Researcher: The target is a DUF370 domain-containing protein from Mitsuokella: MFLHLGNDVSVRTRDIIAIYDYVGFFVKENQDNMRYFARCKAEGKVWRTTASMDLVKSIVITADRVYLSGISTMTLKDRTRAIYDMDIGVSNDKK

The starting binder is a nanobody: EVQLVESGGGVVQPGGSLRLSCVASRITSNLYLMAWYRQTPGNQRDWLATIYKYFPPDYADSVKGRFTVSRDNAKNTVYLQMNSLRPEDTALYYCRDKQRDYWGQGTLVTVSS

In silico complex, binder last:
């Protein structure tokens, strides 16, 4: 199960920890998210799918890295919910 | 209503330096997500740099290593230090509050020999 983030980049939906609005992420004071993002940036694990940072609308947190997407958080969350709803009868007991 | 006023533009020789200021007024909170852009006649505004609350700034490749963005929250001001200026840096420079989506009026920088 994959969620498309733009520029031919996709992530497994089960690997997604959170999806944040870009402005909200960088303005709100969430220290755990800030430490994780800073670590990922220092380790080269921030993957930007847009041509520039100015076009980023959402931040997708996974266990392995952070993705910066030009697709809105509303759109990504709606797509993730639709993917999960299609799977729920088959994969409801996934870990 | 937020108002952003840029200043510090002017005429400078190639290789020179300028520091631009963006002063925010009518703000009740800190300047946590601010960006600089520039525009030449007949073209779109180009993104240059973004300054964050807790993270290192981001820069466009065209200015990385030459431009530095900084903030003084006590003065409600964001700065753009521009070094090693080139004629292609000639433009109208804007700051933007990306949290509130407001733009300044711009300050003109001319780099000419």
């Amino acid at each position: 199960m994959f969620l498309h983030l733009g520029n031919d980049v996709s992530v497994r939906t089960r690997d997604i920890i959170a999806i944040y609005d870009y402005v909200g992420f960088f303005v709100k004071e969430n220290q755990d998210n800030m430490r994780y993002f800073a670590r990922c940036k220092a380790e080269g694990k921030v993957w930007r799918t847009t041509a520039s940072m100015d076009l980023v609308k959402s931040i997708v947190i996974t266990a392995d890295r952070v993705y910066l997407s030009g697709i809105s958080t509303m759109t990504l969350k709606d797509r993730t919910r639709a993917i999960y709803d299609m799977d729920i009868g088959v994969s409801n007991d996934k870990k | 209503e937020v108002q952003l006023v840029e200043s510090g533009g002017g005429v400078v020789q190639p290789g020179g330096s300028l520091r631009l200021s963006c002063v925010a007024s009518r703000i009740t909170s800190n300047l946590y997500l601010m960006a600089w852009y520039r525009q030449t006649p007949g073209n779109q505004r180009d993104w240059l740099a973004t300054i964050y609350k807790y993270f290192p700034p981001d820069y466009a490749d065209s200015v990385k290593g030459r431009f530095t963005v900084s903030r003084d929250n006590a003065k409600n001001t964001v700065y753009l230090q521009m070094n090693s200026l080139r004629p292609e840096d000639t433009a109208l420079y804007y700051c933007r509050d990306k949290q509130r989506d407001y733009w300044g009026q711009g300050t003109l920088v001319t780099v000419s020999s």

How does it sit, numbering each chain sequentially rather than by an antibody scheme?

Modeller: All structures and outcomes here are computed, and none is confirmed by experiment. The binder's L33 in CDR1 and Q99 in CDR3 lie against target V23 and V27. In CDR2, Y52 hydrogen-bonds to target Y22, F55 rests on target F26, F37 and A38, and K53 and D58 form salt bridges with target E29 and K41, respectively. Target D54 meets the binder's framework residues Y37 and W47 and pairs with R96 and K98 of CDR3.

Researcher: Hypothetically, would Y32F+Y52N+P56L make binding worse or better?

Modeller: Much worse, by prediction. The variant has no reliable placement on the target. Binder Y32 only grazes the starting interface and P56 makes no steady contact, so the likeliest cause is losing Y52, whose ring meets target F26 while it hydrogen-bonds to target Y22. Asparagine is probably too short to do both.

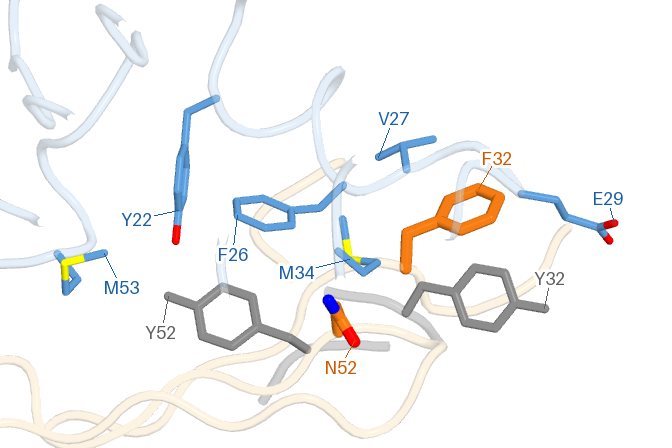
Y52N and Y32F near target Y22, F26, V27 and E29, with old side chains gray, new ones orange and target residues blue. In every panel, a dashed line is a polar contact in that particular model; the text follows the consensus of the predictions, so the two can differ.

Researcher: Would you keep P56I+D58S or drop it?

Modeller: Drop it; predicted binding suffers badly. Serine cannot reproduce the salt bridge from binder D58 to target K41, and replacing proline may loosen CDR2. With the new pose uncertain, both explanations are inferences.

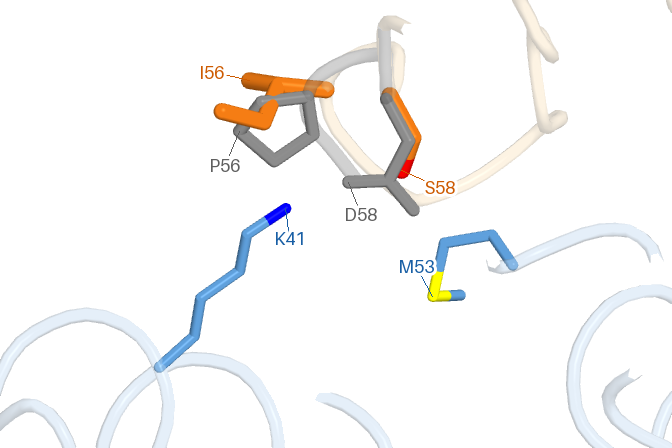
D58S and P56I laid onto the incumbent's pose, beside target K41 and M53.

Researcher: How does predicted affinity change with Y32H+D58N?

Modeller: It falls steeply, and no dependable pose emerges. Asparagine keeps roughly the shape of binder D58 but removes the charge facing target K41. That suggests the charge matters, although histidine at binder position 32 may share the blame.

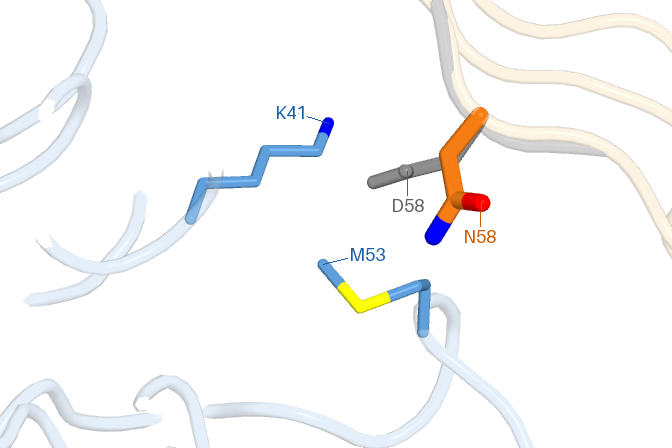
D58N overlaid on the incumbent's pose, near target K41 and M53.

Researcher: Give me a call on Y52E+P57Y: keep, cut or indifferent?

Modeller: Cut; modelled binding worsens greatly. The new contacts are unclear, but glutamate would put a charge where binder Y52 covers the nonpolar target F26. Binder P57 only brushes target K41, though its rigidity may help shape the loop.

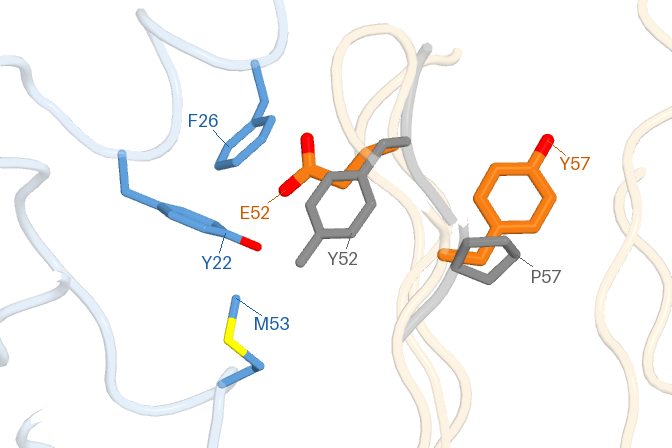
Y52E and P57Y on the incumbent's pose, with target Y22, F26 and M53.

Researcher: Would L33S+K53R+Q99I bind worse or better?

Modeller: Far worse, as modelled, with no settled arrangement. Arginine keeps the charge that binder K53 offers target E29, and isoleucine could suit the target valines beside binder Q99. I therefore suspect L33S, which removes a hydrophobic side chain from target Y22, V23 and V27.

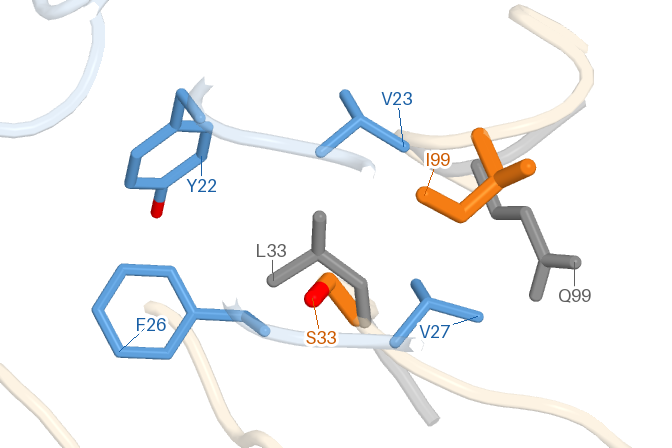
L33S and Q99I superposed on the incumbent's pose, by target Y22, V23, F26 and V27.

Researcher: Keep or drop Y32F+Y52F+F55R?

Modeller: Drop it; expected binding suffers. Y52F preserves the ring but removes the hydroxyl available to target Y22, while F55R brings a long, charged side chain to target F26, F37 and A38. Either could hurt, and the placement is too doubtful to distinguish them.

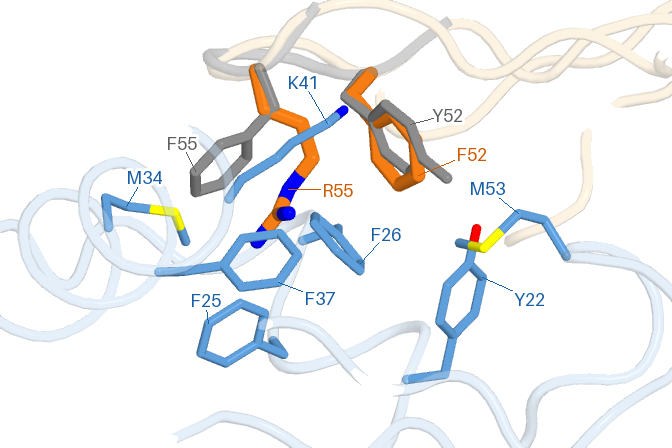
F55R and Y52F laid onto the incumbent's pose, among target Y22, F26 and F37.

Researcher: Describe the change in predicted affinity from L33K+K98Q.

Modeller: It drops sharply. Lysine at binder position 33 would push a charge into a hydrophobic patch, and glutamine at 98 gives up a salt bridge to target D54. No trustworthy pose results, and the pair cannot show whether that bridge matters by itself.

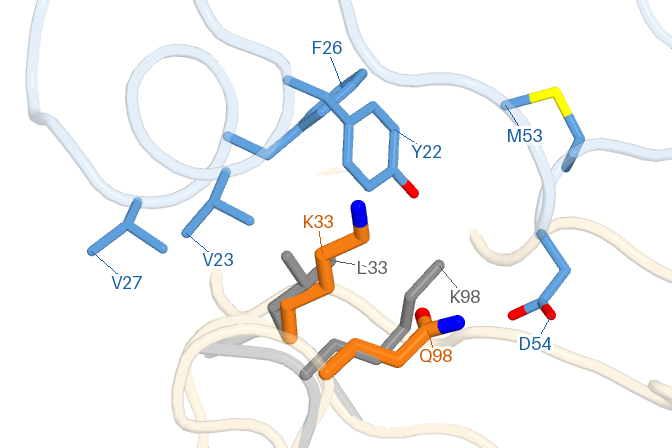
L33K and K98Q on the incumbent's pose, near target Y22, V23, V27 and D54.

Researcher: Your call on Y52L+K98N+Q99M?

Modeller: Cut; computed binding is much weaker, and the geometry is unresolved. Leucine keeps binder position 52 hydrophobic but offers neither a ring to target F26 nor a hydroxyl to target Y22. Hydrophobicity alone may be insufficient there, though the CDR3 mutations confound that reading.

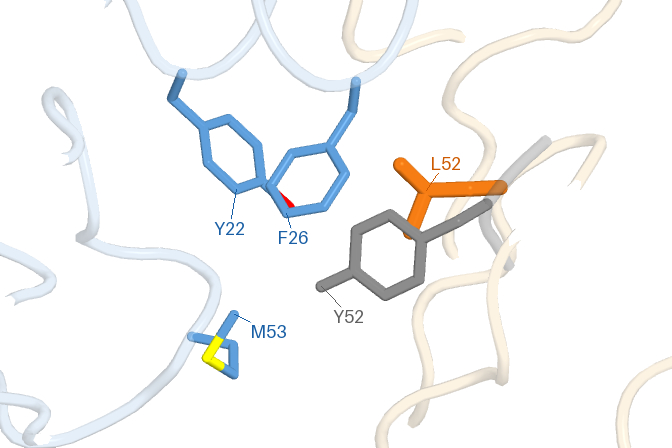
Y52L overlaid on the incumbent's pose, with target Y22, F26 and M53.

Researcher: Hypothetically, is L33Y+Q99E worse or better?

Modeller: Much worse in the prediction, which finds no convincing fit. Tyrosine may be too bulky for the space binder L33 fills, and glutamate would place a charge against target V23 and V27, which offer nothing to pair with it.

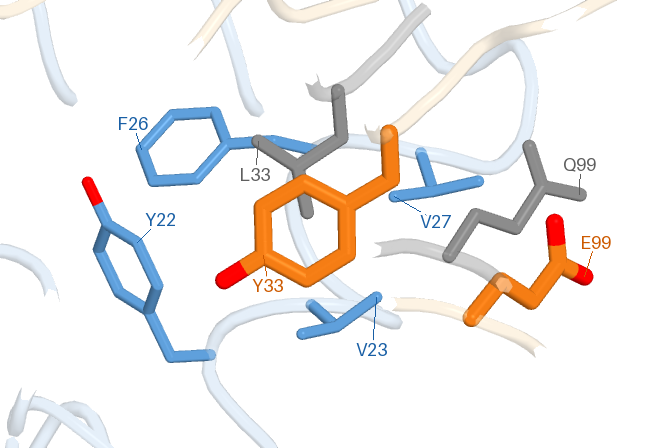
L33Y and Q99E beside target Y22, V23, F26 and V27.

Researcher: Would you keep L33F+F55L+K98Y?

Modeller: Drop it; predicted binding suffers heavily. Binder positions 33 and 55 stay hydrophobic but change shape, while 98 loses its charge opposite target D54. Poor steric fit is plausible, but there are no reliable new contacts to explain the result.

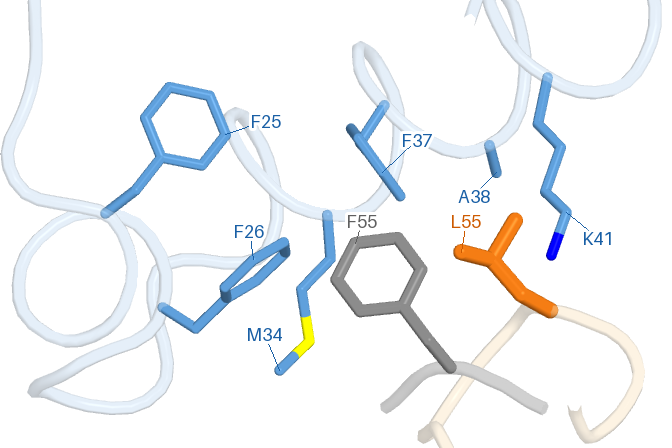
F55L among target F26, M34, F37 and A38.

Researcher: What happens to predicted affinity with F55A+Q99S?

Modeller: It rises greatly, and this variant becomes the incumbent. Binder A55 leaves target F26 but still meets F37 and A38, and adds K41. Binder S99 only skims target V23 and F26. Meanwhile binder Y32 settles against target F26 and K28 and hydrogen-bonds to Q31. Binder K53 loses its bridge to target E29, and binder W47 its contact with target D54. Smaller side chains may let the loops reseat more snugly, though neither mutation can be credited alone.

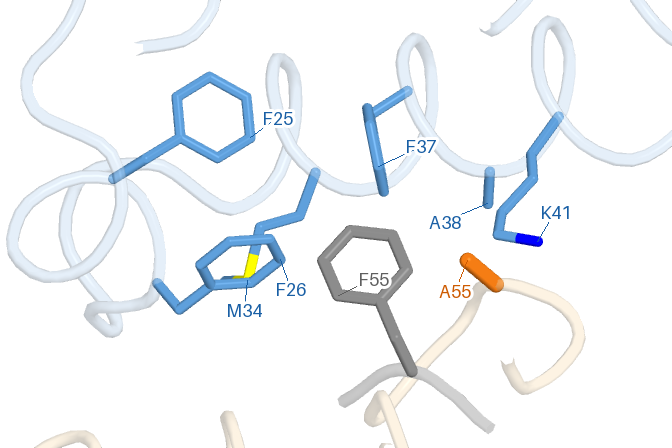
F55A with target F26, F37, A38 and K41.

Researcher: Keep, cut or indifferent on Y32D+Y54E?

Modeller: Cut; modelled binding worsens sharply. In the incumbent, binder Y32 spreads over target F26, V27, K28 and M34, while binder Y54 hydrogen-bonds to target Q31 and R35. The aspartate makes only glancing contacts, and the glutamate retains only target M34. Backbone hydrogen bonds from binder P56 and P57 to target K41 also vanish. Acids seem poor substitutes for these broad rings.

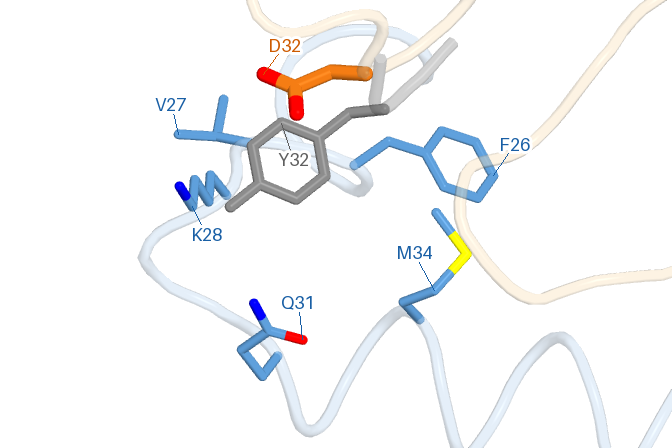
Y32D near target F26, V27, K28, Q31 and M34.

Researcher: Would Y32E+A55I+K98Y make binding worse or better?

Modeller: Far worse, as computed, with no clear docking position. Glutamate removes binder Y32's aromatic surface, isoleucine may crowd target F37 and A38, and tyrosine cannot form a salt bridge with target D54. Their separate costs are unknown.

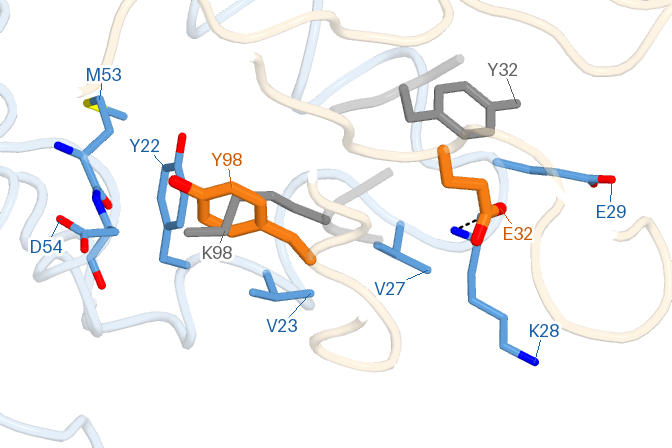
Y32E and K98Y with target V27, K28, M53 and D54.

Researcher: Keep Y52R+Y54F or drop it?

Modeller: Drop it; expected binding suffers greatly. Binder Y52 now lies against target F26, F37 and K41, so arginine would bring positive charge beside a lysine. Y54F removes a hydroxyl near target Q31 and R35. Both explanations are tentative because the variant cannot be placed reliably.

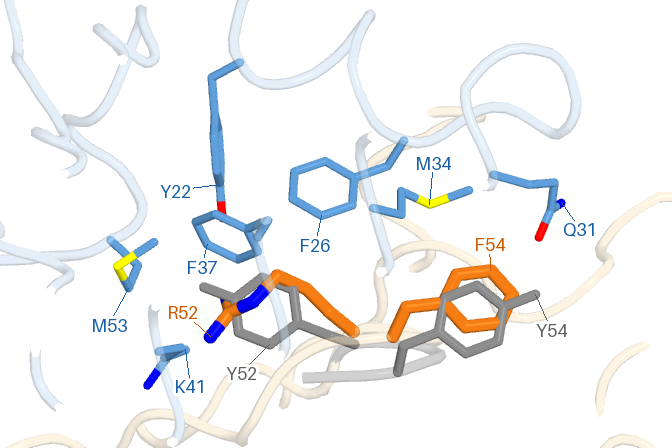
Y54F and Y52R laid onto the incumbent's pose, by target F26, Q31, F37 and K41.

Researcher: Describe the predicted effect of Y32K+L33E+Y52Q on affinity.

Modeller: Predicted affinity falls a long way, and the pose becomes indeterminate. All three original binder residues touch target F26. Making them charged or polar probably dismantles the hydrophobic cover around that ring.

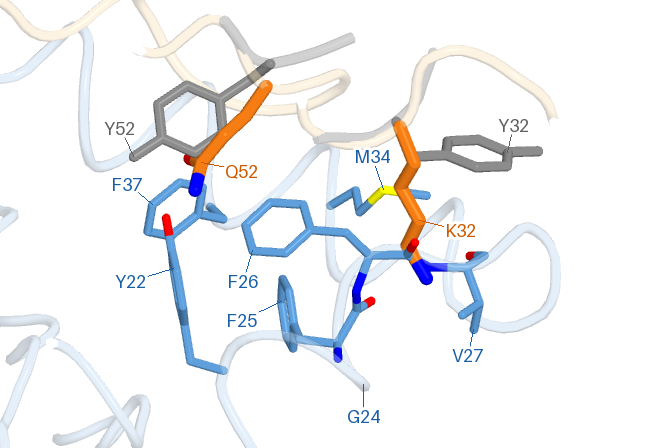
Y32K and Y52Q on the incumbent's pose, around target Y22, F26, M34 and F37.

Researcher: Give me a call on Y32L+Y54F+A55P.

Modeller: Cut; predicted binding worsens. Binder L32 keeps target V27 and M34 but loses F26, K28 and Q31. Binder F54 still lies along target Q31, M34 and R35, without the hydrogen bonds, suggesting that the hydroxyl is useful. Binder P55 retains target F37 and A38, but it and binder Y52 and P57 lose contacts with target K41.

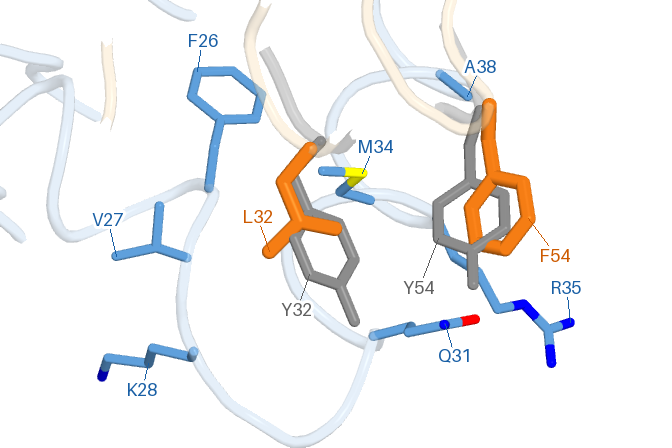
Y32L and Y54F beside target F26, V27, Q31, M34 and R35.

Researcher: Hypothetically, would K53L+P56T+K98L be worse or better?

Modeller: Better, by prediction, so these mutations join F55A+Q99S in the incumbent. Binder T56 keeps the backbone hydrogen bond to target K41 and adds another, as its hydroxyl allows. Binder L53 has no steady contact, and L98 only grazes target V23. Target D54 loses its salt bridges to binder positions 96 and 98 but regains contact with binder W47. Binder Y32 also loses its bond to target Q31. The threonine is a plausible source of the gain, but no variant isolates it.

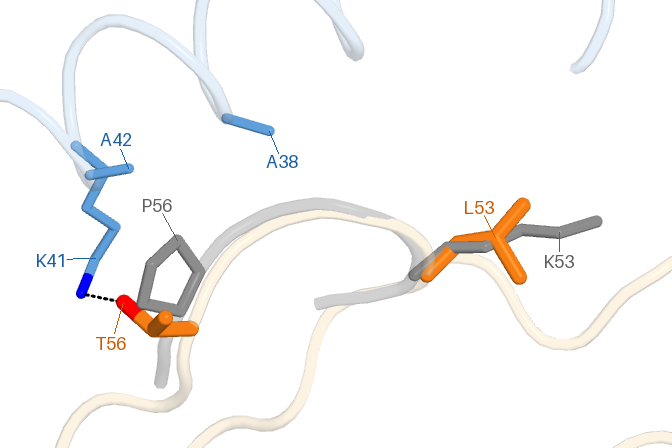
P56T and K53L near target A38, K41 and A42.

Researcher: Would you keep or drop Y32A+Y54I+A55V?

Modeller: Drop it; modelled binding suffers severely. Binder A32 scarcely reaches target F26, and binder I54 touches target M34 and R35 without tyrosine's hydrogen bonds. Binder V55 still meets target F37 and A38, but binder Y52 loses touch with F37. The missing tyrosines seem the likeliest cause.

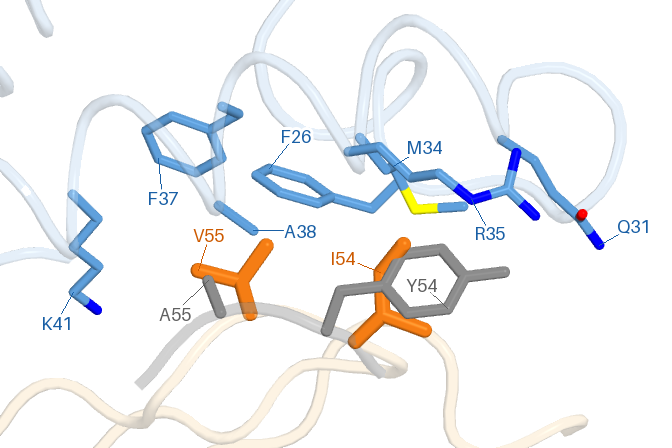
Y54I and A55V among target Q31, M34, R35, F37 and A38.

Researcher: How does predicted affinity respond to Y32N+L33F+D58G?

Modeller: It falls steeply, leaving no credible pose. Asparagine removes a ring from target F26, phenylalanine may crowd target Y22, and glycine gives up both the salt bridge to target K41 and the contact with target M53. Any of these could contribute.

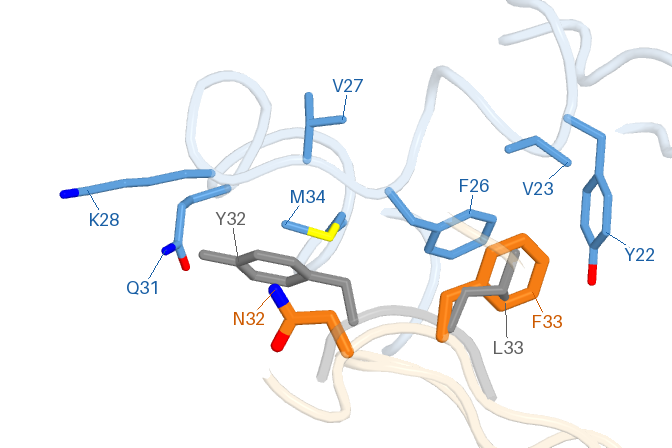
Y32N and L33F overlaid on the incumbent's pose, with target Y22, F26, V27 and M34.

Researcher: Which design is best overall?

Modeller: The one carrying K53L+F55A+P56T+K98L+Q99S, which has a confidently modelled interface and is predicted to bind far better than the start: EVQLVESGGGVVQPGGSLRLSCVASRITSNLYLMAWYRQTPGNQRDWLATIYLYATPDYADSVKGRFTVSRDNAKNTVYLQMNSLRPEDTALYYCRDLSRDYWGQGTLVTVSS

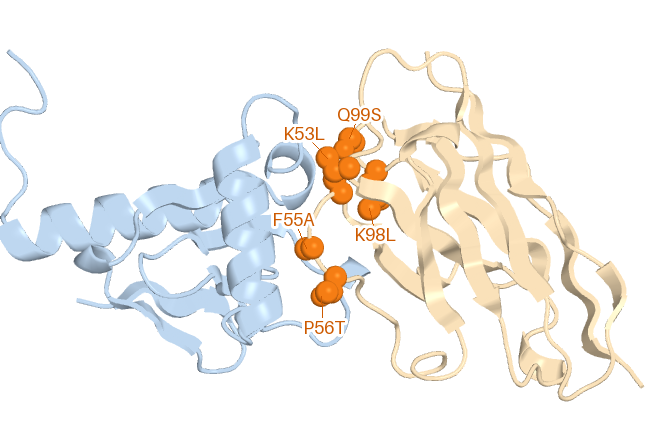
The whole final complex, with the target pale blue, the binder pale orange and the mutated side chains as orange spheres.

Researcher: What does this target want from a binder?

Modeller: The predictions favor hydrophobic cover around target F26, supplied by binder Y32, L33 and Y52. They also favor tyrosines that combine packing with hydrogen bonding: binder Y52 bonds to target Y22, and binder Y54 to target Q31 and R35. Target K41 takes polar partners, namely binder T56, the backbone of P57 and the acid D58. Framework Y37 and W47 attend to target D54, whose salt bridges appear dispensable in this setting.

Small side chains are favored together at binder positions 55 and 99, with alanine against target F37 and A38, and serine ultimately hydrogen-bonding to the backbone of target F26.

The predictions argue against replacing the binder's tyrosines at 32, 52 and 54, making 33 polar or aromatic, neutralizing 58, or restoring bulk at 55. Because every variant combines mutations, these preferences are inferred from recurring patterns and contacts.